Editing an antibody Fv against a Microviridae nonstructural protein

The target is a Microviridae nonstructural protein, or possibly one domain of it: MIYNFYSVRDQLVGFMTPVLEVNDSVAVRNFTHAVKNKDSLMYSHSKYYDLYRIGVFDSDTGKIDSVLPDLICSGSSVLIDKE

The starting antibody Fv: VH: EVQLVQSGAEVKKPGESLKISCQAFGYTFTDSGVEWIRQMPGQGLEWIGLIYPEASHANYNENFKGQATLSADKSSSTAYLQWSSLKASDTAMYFCARKDEEIPTSLILEYWGQGTMVTVSS VL: DVVMTQTPLSLPVTPGEPASISCTSGQSEDEELSRNRLHWYLQKPGQSPKLLIYKASKRASGVPDRFSGSGSGTDFTLKISRVEAEDVGVYFCSQALNTLLTFGQGTKLEIK

Structure prediction before any mutation:
């Protein structure tokens, strides 16, 4: 099965620990949920956090391939429609 | 078997609002984003935005922010494009297309709706 | 900011002759990403656009082998080895990068 690696990039620090998700839709759901969590830095500082796709994982072979980071969802776009 | 079926053609007057639908068949609606693209008569393709139904989150072309609103209804597997305060220049064919998420880095649009013609005239 | 430039915009062709369409991307730094996100669509008269070539050079399902794509960096080319009457329509290149989907202006292929 093919998974994607996703990482939230903090503009001041760099790419955070990546996670595997099956597709962009799930990754965006999880990221937007985290940004909307009022107890998190992502809520108070959302414009510094962006979701990127950075790799591919094949669970049948164990093969990992990096991809050039591609922006999927900006933190600033999540809270524009609210607040 | 993937199919996107759009609502029928509409004739509108300036100042009216628009809501067109794109119903998805043959795949799990929440697994893919839905792109919206328009084409003015005799002109090229303009990207409007992308809705992720699972997240209820949309990315917009900056040129259409404030005019276009994208939404999705998971229970009916239907994406919607709403357009406020139509102008004659909004006369166009409006398409939906499924964002590919099986070929990890491609972002191809293999499946398109049939299009919805919207005519805005006085 | 990404601007896609197609040439020519109008392409009259005699059946059986070759045709070539160029697309220039406004991004030059990420050669692999640019190529992986560069796709060609054909919109036949009265129809929705249909995927023709993806990742610059791969033919979509059911696309005849007279269609080929190539390119690197910012410059990409779609070639038709022998144009047939059914190839009439508007050809668009596209690029999807960093939440933006961008199309070239379109090349209208017509039979002369």
């Amino acid at each position: 099965m093919i998974y994607n690696f996703y990482s939230v990039r903090d503009q001041l620090v760099g790419f955070m620990t990546p996670v595997l998700e099956v597709n962009d839709s799930v990754a965006v759901r999880n990221f937007t949920h985290a940004v909307k969590n009022k107890d998190s830095l992502m809520y108070s500082h959302s414009k510094y956090y962006d979701l990127y796709r950075i790799g591919v994982f094949d669970s049948d072979t164990g093969k990992i391939d990096s991809v050039l980071p591609d922006l999927i969802c900006s933190g600033s776009s999540v809270l524009i429609d609210k607040e | 078997e993937v199919q996107l079926v759009q609502s029928g053609a509409e004739v509108k007057k300036p100042g009216e609002s628009l809501k067109i639908s794109c119903q998805a068949f043959g795949y799990t609606f929440t697994d893919s984003g839905v792109e919206w693209i328009r084409q003015m008569p005799g002109q090229g393709l303009e990207w409007i935005g992308l809705i992720y139904p699972e997240a209820s989150h949309a990315n917009y072309n900056e040129n259409f922010k404030g005019q276009a609103t994208l939404s999705a209804d998971k229970s009916s597997s239907t994406a919607y494009l709403q357009w406020s305060s139509l102008k004659a220049s909004d006369t166009a064919m409006y398409f939906c297309a499924r964002k590919d998420e099986e070929i990890p880095t491609s972002l191809i649009l293999e499946y398109w709706g049939q299009g919805t013609m919207v005519t805005v005239s006085s | 900011d990404v601007v896609m430039t197609q040439t020519p915009l109008s392409l009259p062709v005699t059946p059986g002759e070759p045709a070539s369409i160029s697309c220039t991307s406004g991004q030059s730094e990420d050669e692999e990403l640019s190529r992986n996100r560069l796709h060609w669509y054909l919109q036949k008269p009265g129809q929705s656009p249909k995927l023709l070539i993806y990742k610059a050079s791969k033919r979509a399902s059911g696309v005849p082998d007279r269609f080929s794509g190539s390119g690197s960096g910012t410059d990409f080319t779609l070639k038709i080895s022998r144009v047939e009457a059914e190839d009439v329509g508007v050809y668009f290149c596209s690029q999807a990068l960093n939440t933006l989907l961008t199309f070239g202006q379109g090349t209208k292929l017509e039979i002369k």

The site includes a target helix carrying Asp24, Ser25, Val28, Arg29 and Thr32, and a stretch running from a loop at Leu68 through a strand (Asp70 to Ser74) into a helix at Ser77. Arg53 lies on another strand. Broadly, the heavy chain faces the helices, while the light chain faces the loop and the strand after it.

Antibody residues carry H: or L: for heavy or light chain and are numbered sequentially along each chain; unprefixed residues are the target's. Each mutant is built on and compared with the parent sequence, meaning the best design so far. All structures and binding outcomes here are computed, not measured in an assay.

1. H:D31E/H:Y52Q/L:L33A edits three loops. In CDR-H1, the H:Asp31 backbone hydrogen-bonds to Asn23 and Ser25; in CDR-H2, H:Tyr52 lies against Asp24, Ser25 and Val28; in CDR-L1, L:Leu33 touches Leu68. Computed binding goes down sharply. The mutant has no reliable placement on the target. Losing an aromatic ring against the helix is a plausible cause, though the edits cannot be separated.

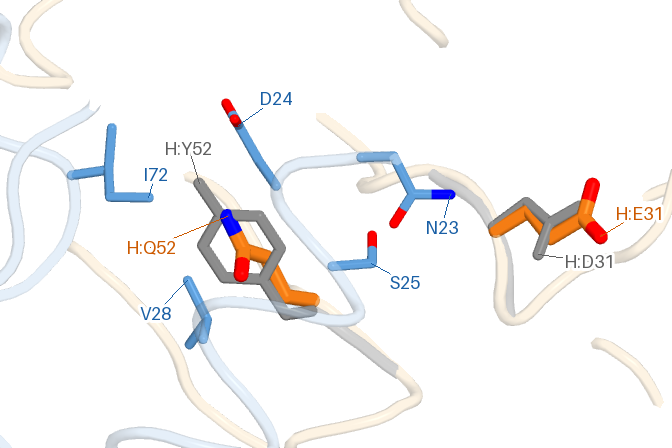
H:Y52Q and H:D31E near Asn23, Asp24, Ser25 and Val28, with old side chains gray, new ones orange and target residues blue. Only one of the repeated predictions is pictured each time, with dashes for its possible hydrogen bonds; some don't hold up in repeat predictions, and the text doesn't count them.

2. In H:G33S/H:E54L/H:H57Y, the old H:Gly33 grazes Ser25, and H:Glu54 of CDR-H2 forms a salt bridge with Arg29. Nearby, H:His57 contacts Val28, Thr32, Cys73, Ser77 and Val78, hydrogen-bonding to Ser77. This mutant is superior by the score and becomes the parent sequence. H:Leu54 spreads across Ser25, Val26 and Arg29, H:Tyr57 keeps the histidine's contacts, and H:Ser33 remains marginal. The H:Thr30 backbone gains a hydrogen bond to Ser25, while H:Asn59 loses one to Ile72. Broader nonpolar coverage may outweigh the lost salt bridge, and the larger ring may fill its site better.

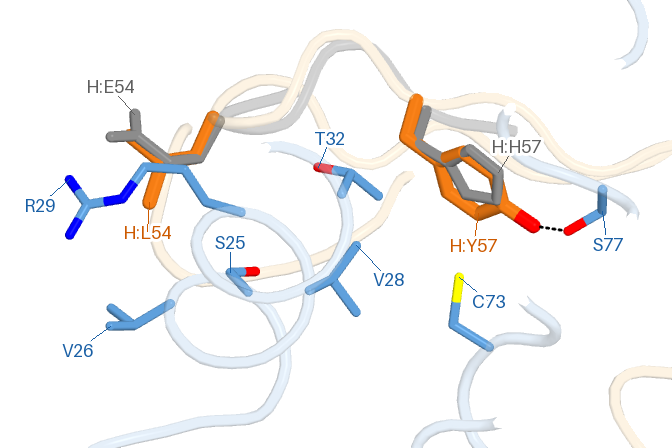
H:H57Y and H:E54L with Ser25, Val26, Val28, Arg29, Thr32, Cys73 and Ser77.

3. H:Y57G/H:N59D/L:N98S replaces the tyrosine that spans both helices, along with two residues that only brush the target, H:Asn59 at Ser77 and L:Asn98 at Leu71. The mutant is expected to be a much weaker binder. No convincing complex emerges, probably because glycine leaves the ring's space empty.

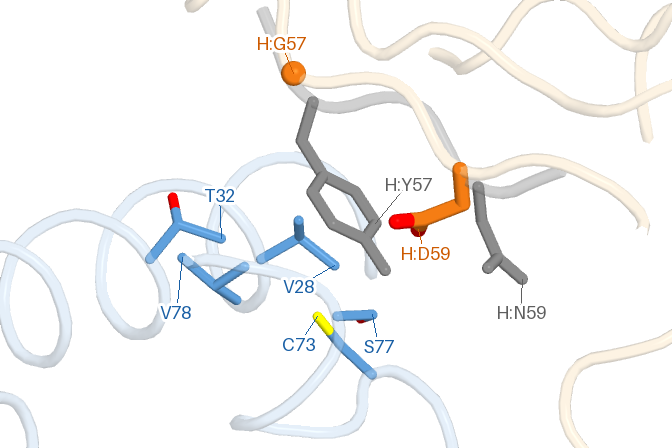
H:Y57G and H:N59D overlaid on the parent's pose, near Val28, Thr32, Cys73, Ser77 and Val78.

4. H:A55E/L:T99W enlarges two small residues: H:Ala55 sits against Val28 and Arg29, and L:Thr99 of CDR-L3 rests on Leu71. The result is far inferior by the score, and its binding mode is uncertain. Glutamate could in principle pair with Arg29, but either position may lack room for its new side chain.

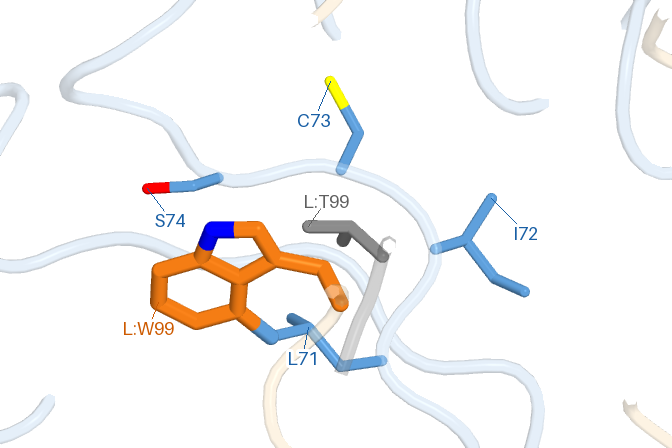
L:T99W beside Leu71, Ile72, Cys73 and Ser74.

5. H:Y52M/H:Y57L/L:N98I puts nonaromatic, hydrophobic residues in place of both tyrosines around Val28 and the asparagine near Leu71. Computed binding falls a long way, leaving no trustworthy pose. Hydrophobicity alone seems a poor substitute for flat rings and, at H:Tyr57, a hydrogen bond.

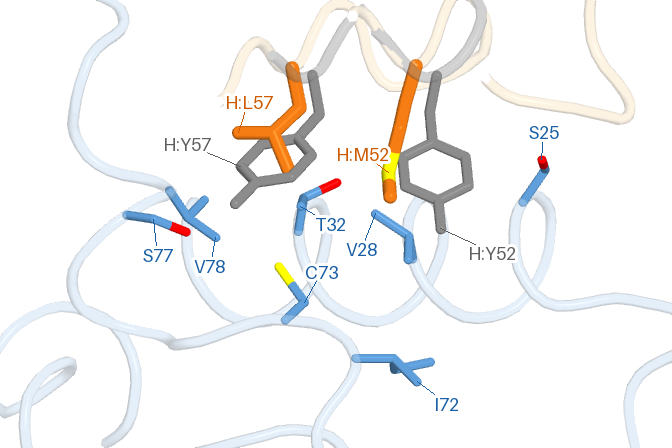
H:Y57L and H:Y52M among Ser25, Val28, Thr32, Ile72, Cys73 and Ser77.

6. H:P104Y/H:L107T changes two CDR-H3 residues, each in slight contact with Arg53. The mutant is inferior by the score. H:Tyr104 reaches Val56 and Val67, H:Thr107 makes no lasting contact, and the antibody shifts. H:Tyr57 trades its Ser77 hydrogen bond for one to the Ser74 backbone, and L:Thr99 comes off Leu71. The new packing may not repay the disturbance elsewhere.

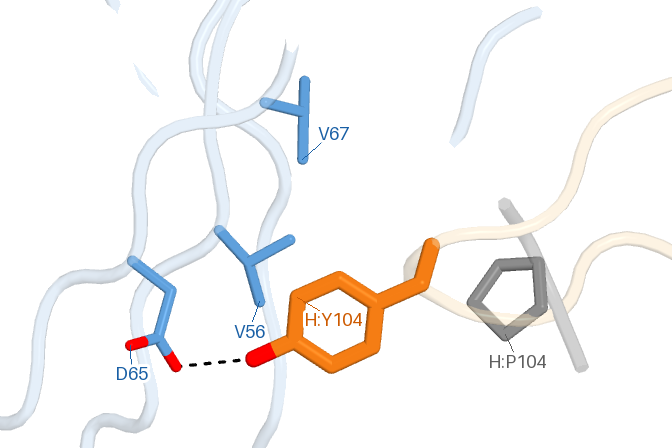
H:P104Y near Val56, Asp65 and Val67, with the parent overlaid on the new pose.

7. H:A55Y/H:N59G/H:T105A alters the alanine against Val28 and Arg29, the asparagine skimming Ser77, and a threonine lying on Arg53. A far weaker binder is expected. With no dependable structure the cause is uncertain, but crowding where H:Ala55 sat would also fit mutant 4.

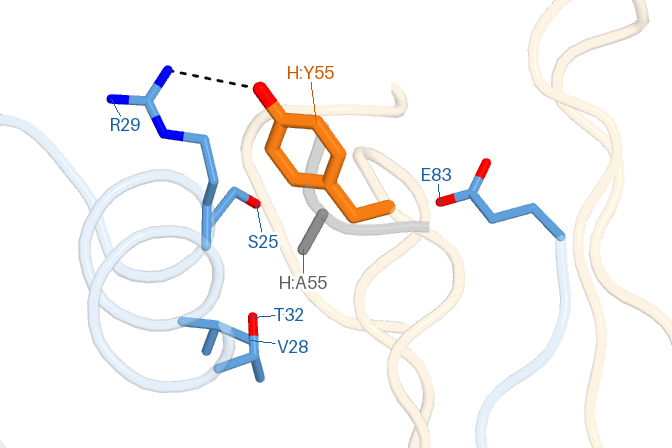
H:A55Y with Ser25, Val28, Arg29 and Thr32.

8. H:L54E/L:T99G restores glutamate where leucine covers Ser25, Val26 and Arg29, and removes the threonine side chain from Leu71. Computed binding goes down steeply. H:Glu54 touches only Arg29, without its original salt bridge, L:Gly99 hardly reaches Leu71, and H:Tyr57 loses its bond to Ser77. Thinner packing on both chains is the likely cost.

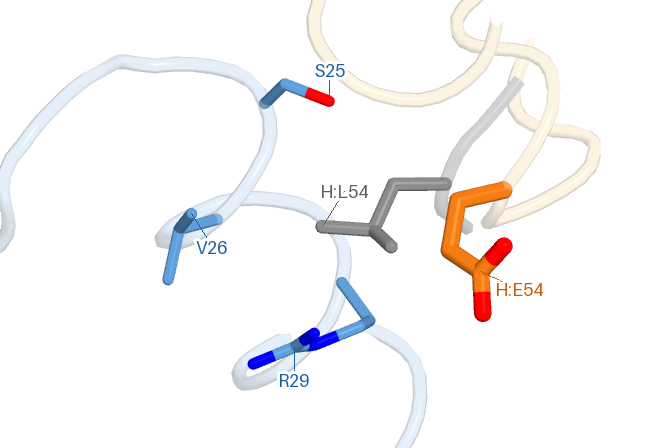
H:L54E facing Ser25, Val26 and Arg29.

9. H:A55T/H:L107M adds a branched side chain where alanine meets Val28 and Arg29, and swaps the leucine at the edge of Arg53. By the score, it is inferior to the parent sequence. H:Thr55 keeps Arg29 but loses Val28, and H:Met107 finds no steady partner. Even modest extra bulk may spoil the alanine's close fit.

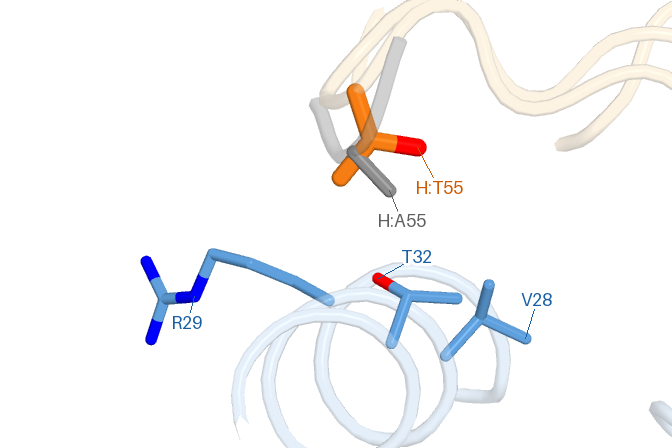
H:A55T beside Val28, Arg29 and Thr32.

10. H:L54I/L:T99Q exchanges the leucine on Ser25, Val26 and Arg29 for its isomer and lengthens the residue on Leu71. Computed binding goes down. L:Gln99 adds packing on Ile72 and a hydrogen bond to its backbone, but H:Ile54 misses Val26. The pose moves, H:Ala55 leaves Val28, and H:Tyr57 bonds to the Ser74 backbone instead of Ser77. The gain on the strand seems to be outweighed by poorer seating of CDR-H2.

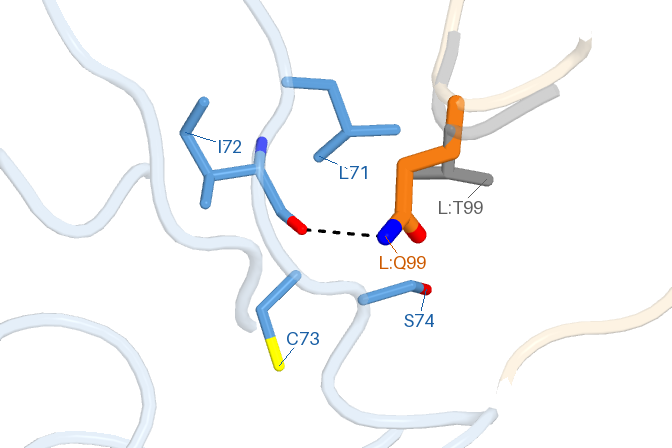
L:T99Q along Leu71, Ile72, Cys73 and Ser74.

11. H:L107I/L:T99N makes conservative swaps at the leucine grazing Arg53 and the threonine on Leu71. This mutant is expected to be a weaker binder. L:Asn99 hydrogen-bonds to the backbones of Leu71 and Ile72 and moves its packing to Ile72, while H:Ile107 has no stable contact. L:Arg37 loses its salt bridge with Asp70 but also escapes the like charge of Arg53, so the contacts give no clear explanation.

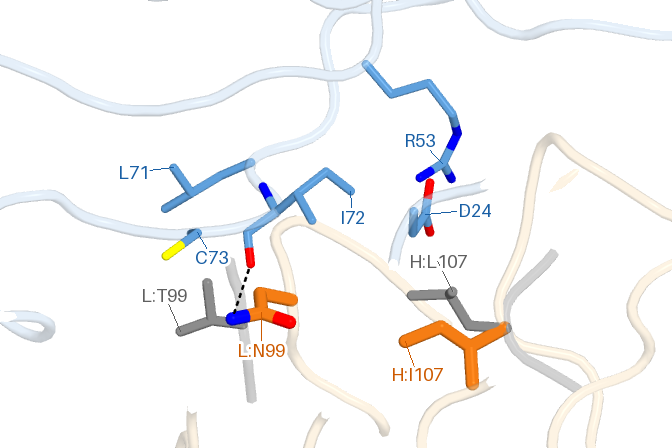
L:T99N and H:L107I with Asp24, Arg53, Leu71, Ile72 and Cys73.

12. H:D31S/H:L54P/H:Y57R replaces the aspartate whose backbone bonds to Ser25, the leucine on that same helix, and the tyrosine between the helices. It is far inferior by the score and cannot be placed with confidence. Proline may distort CDR-H2, and arginine would bring charge into the largely nonpolar patch of Val28, Cys73 and Val78.

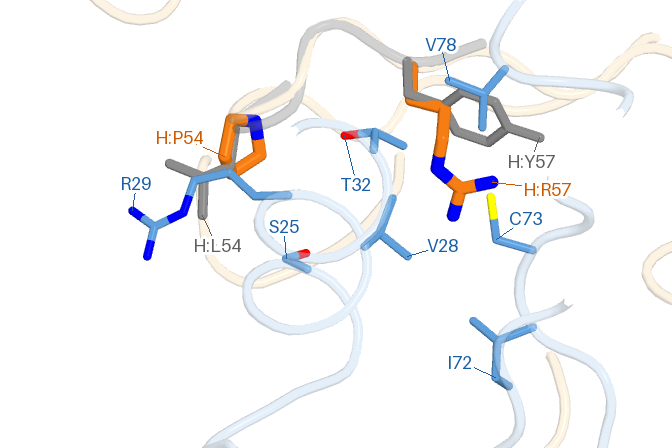
H:Y57R and H:L54P overlaid on the parent's pose, near Ser25, Val28, Arg29, Cys73 and Val78.

13. L:A96K/L:N98G edits CDR-L3, where L:Ala96 has no regular target contact and L:Asn98 just reaches Leu71. Computed binding goes up, and both edits enter the parent sequence. L:Lys96 forms a salt bridge with Asp70 and a hydrogen bond to the Leu71 backbone. L:Leu33 and L:Asn36 take over from L:Asp30 on Leu68, and L:Arg37 bonds to the Pro69 backbone, clear of Arg53. The new charge pair is a likely contributor, although L:Gly98, still peripheral, may help the loop adjust.

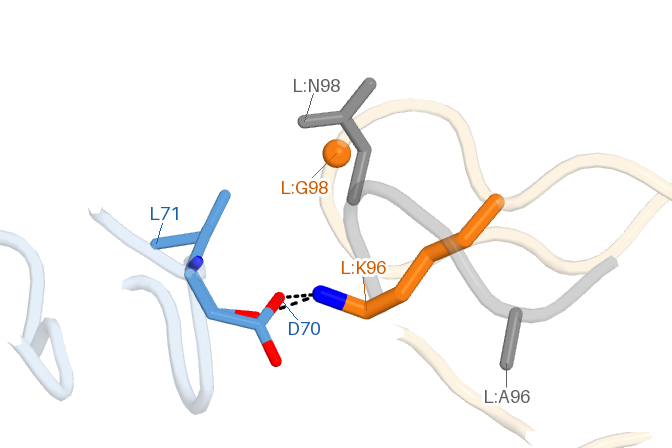
L:A96K and L:N98G beside Asp70 and Leu71.

14. H:Y52R/H:Y57I replaces the ring on Asp24, Ser25 and Val28 and the ring reaching from Val28 to Val78. The mutant is expected to bind far more weakly. H:Arg52 touches Val28 and bonds to the Ile72 backbone without pairing with Asp24, and H:Ile57 retains only Thr32. H:Ala55 also loses Val28. So much lost packing probably outweighs the new hydrogen bonding.

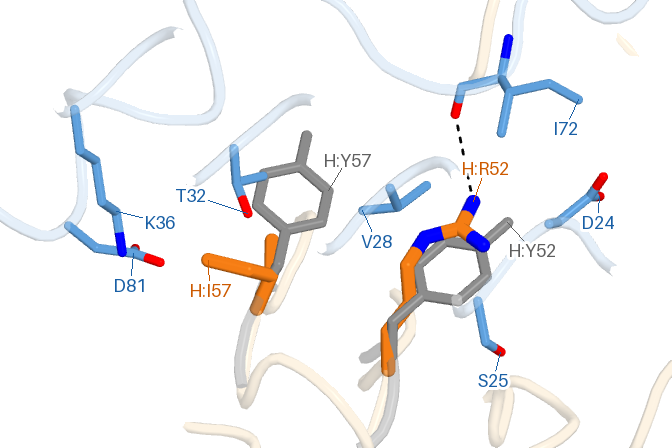
H:Y57I and H:Y52R with Asp24, Ser25, Val28, Thr32 and Ile72.

15. H:S32I/H:Y57R changes a serine whose backbone bonds to Ser25, together with the tyrosine bridging the helices. Computed binding drops heavily, and no well-defined complex results. The arginine shared with mutant 12 is the natural suspect, though isoleucine could also disturb CDR-H1.

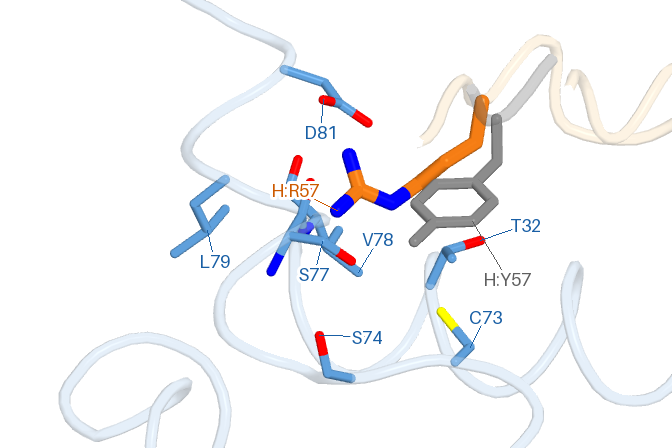
H:Y57R overlaid on the parent's pose, near Thr32, Cys73, Ser77, Val78 and Asp81.

16. H:L54V/L:L33A/L:N36D shortens the leucine on Ser25, Val26 and Arg29 and changes two CDR-L1 residues that lean on Leu68. Computed binding is about level, and the parent sequence stays. H:Val54 keeps Ser25 and Arg29, L:Asp36 keeps Leu68, and L:Ala33 only skims it. H:Ala55 loses Val28 while H:Pro104 picks up Val56. These contacts appear to have some slack, or the changes offset each other.

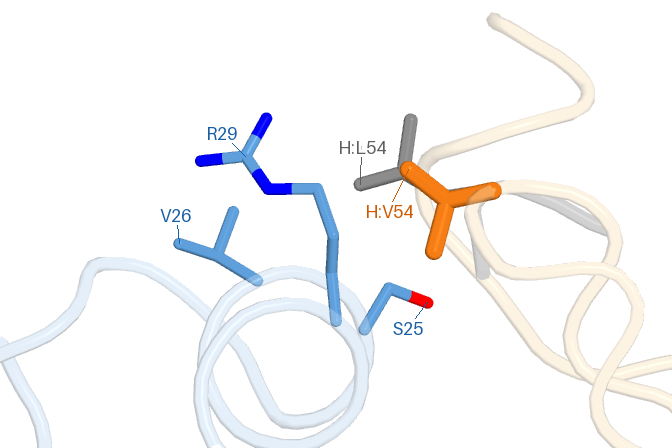
H:L54V against Ser25, Val26 and Arg29.

The best design overall is mutant 13, which carries H:G33S/H:E54L/H:H57Y/L:A96K/L:N98G and is far superior to the start by the score, with a confidently predicted interface: VH: EVQLVQSGAEVKKPGESLKISCQAFGYTFTDSSVEWIRQMPGQGLEWIGLIYPLASYANYNENFKGQATLSADKSSSTAYLQWSSLKASDTAMYFCARKDEEIPTSLILEYWGQGTMVTVSS VL: DVVMTQTPLSLPVTPGEPASISCTSGQSEDEELSRNRLHWYLQKPGQSPKLLIYKASKRASGVPDRFSGSGSGTDFTLKISRVEAEDVGVYFCSQKLGTLLTFGQGTKLEIK

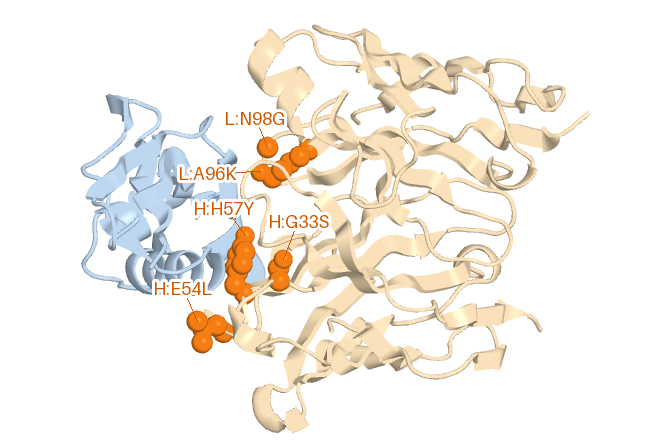
The whole final complex, with the target pale blue, the binder pale orange and side chains that differ from the start as orange spheres.

Since every mutant combines edits, preferences at single positions are inferences. On the helices, the predictions favor aromatic rings at H:Tyr52 and H:Tyr57, a very small residue at H:Ala55, and an aliphatic one at H:Leu54, where leucine reaches furthest and valine appears tolerable. CDR-H1 holds Ser25 through backbone hydrogen bonds, H:Lys99 pairs with Asp24, and H:Pro104 lies on Arg53. Along the strand, they favor a positive charge facing Asp70, supplied by L:Lys96 alongside L:Gly98, and the compact L:Thr99 on Leu71. CDR-L1 packing around Leu68 looks more forgiving.

The predictions disfavor mutants that swap either tyrosine for a nonaromatic residue, enlarge H:Ala55, put glutamate or proline in place of H:Leu54, or replace L:Thr99 or H:Leu107. They also give little reason to chase an extra hydrogen bond at the expense of CDR-H2's fit against the helices.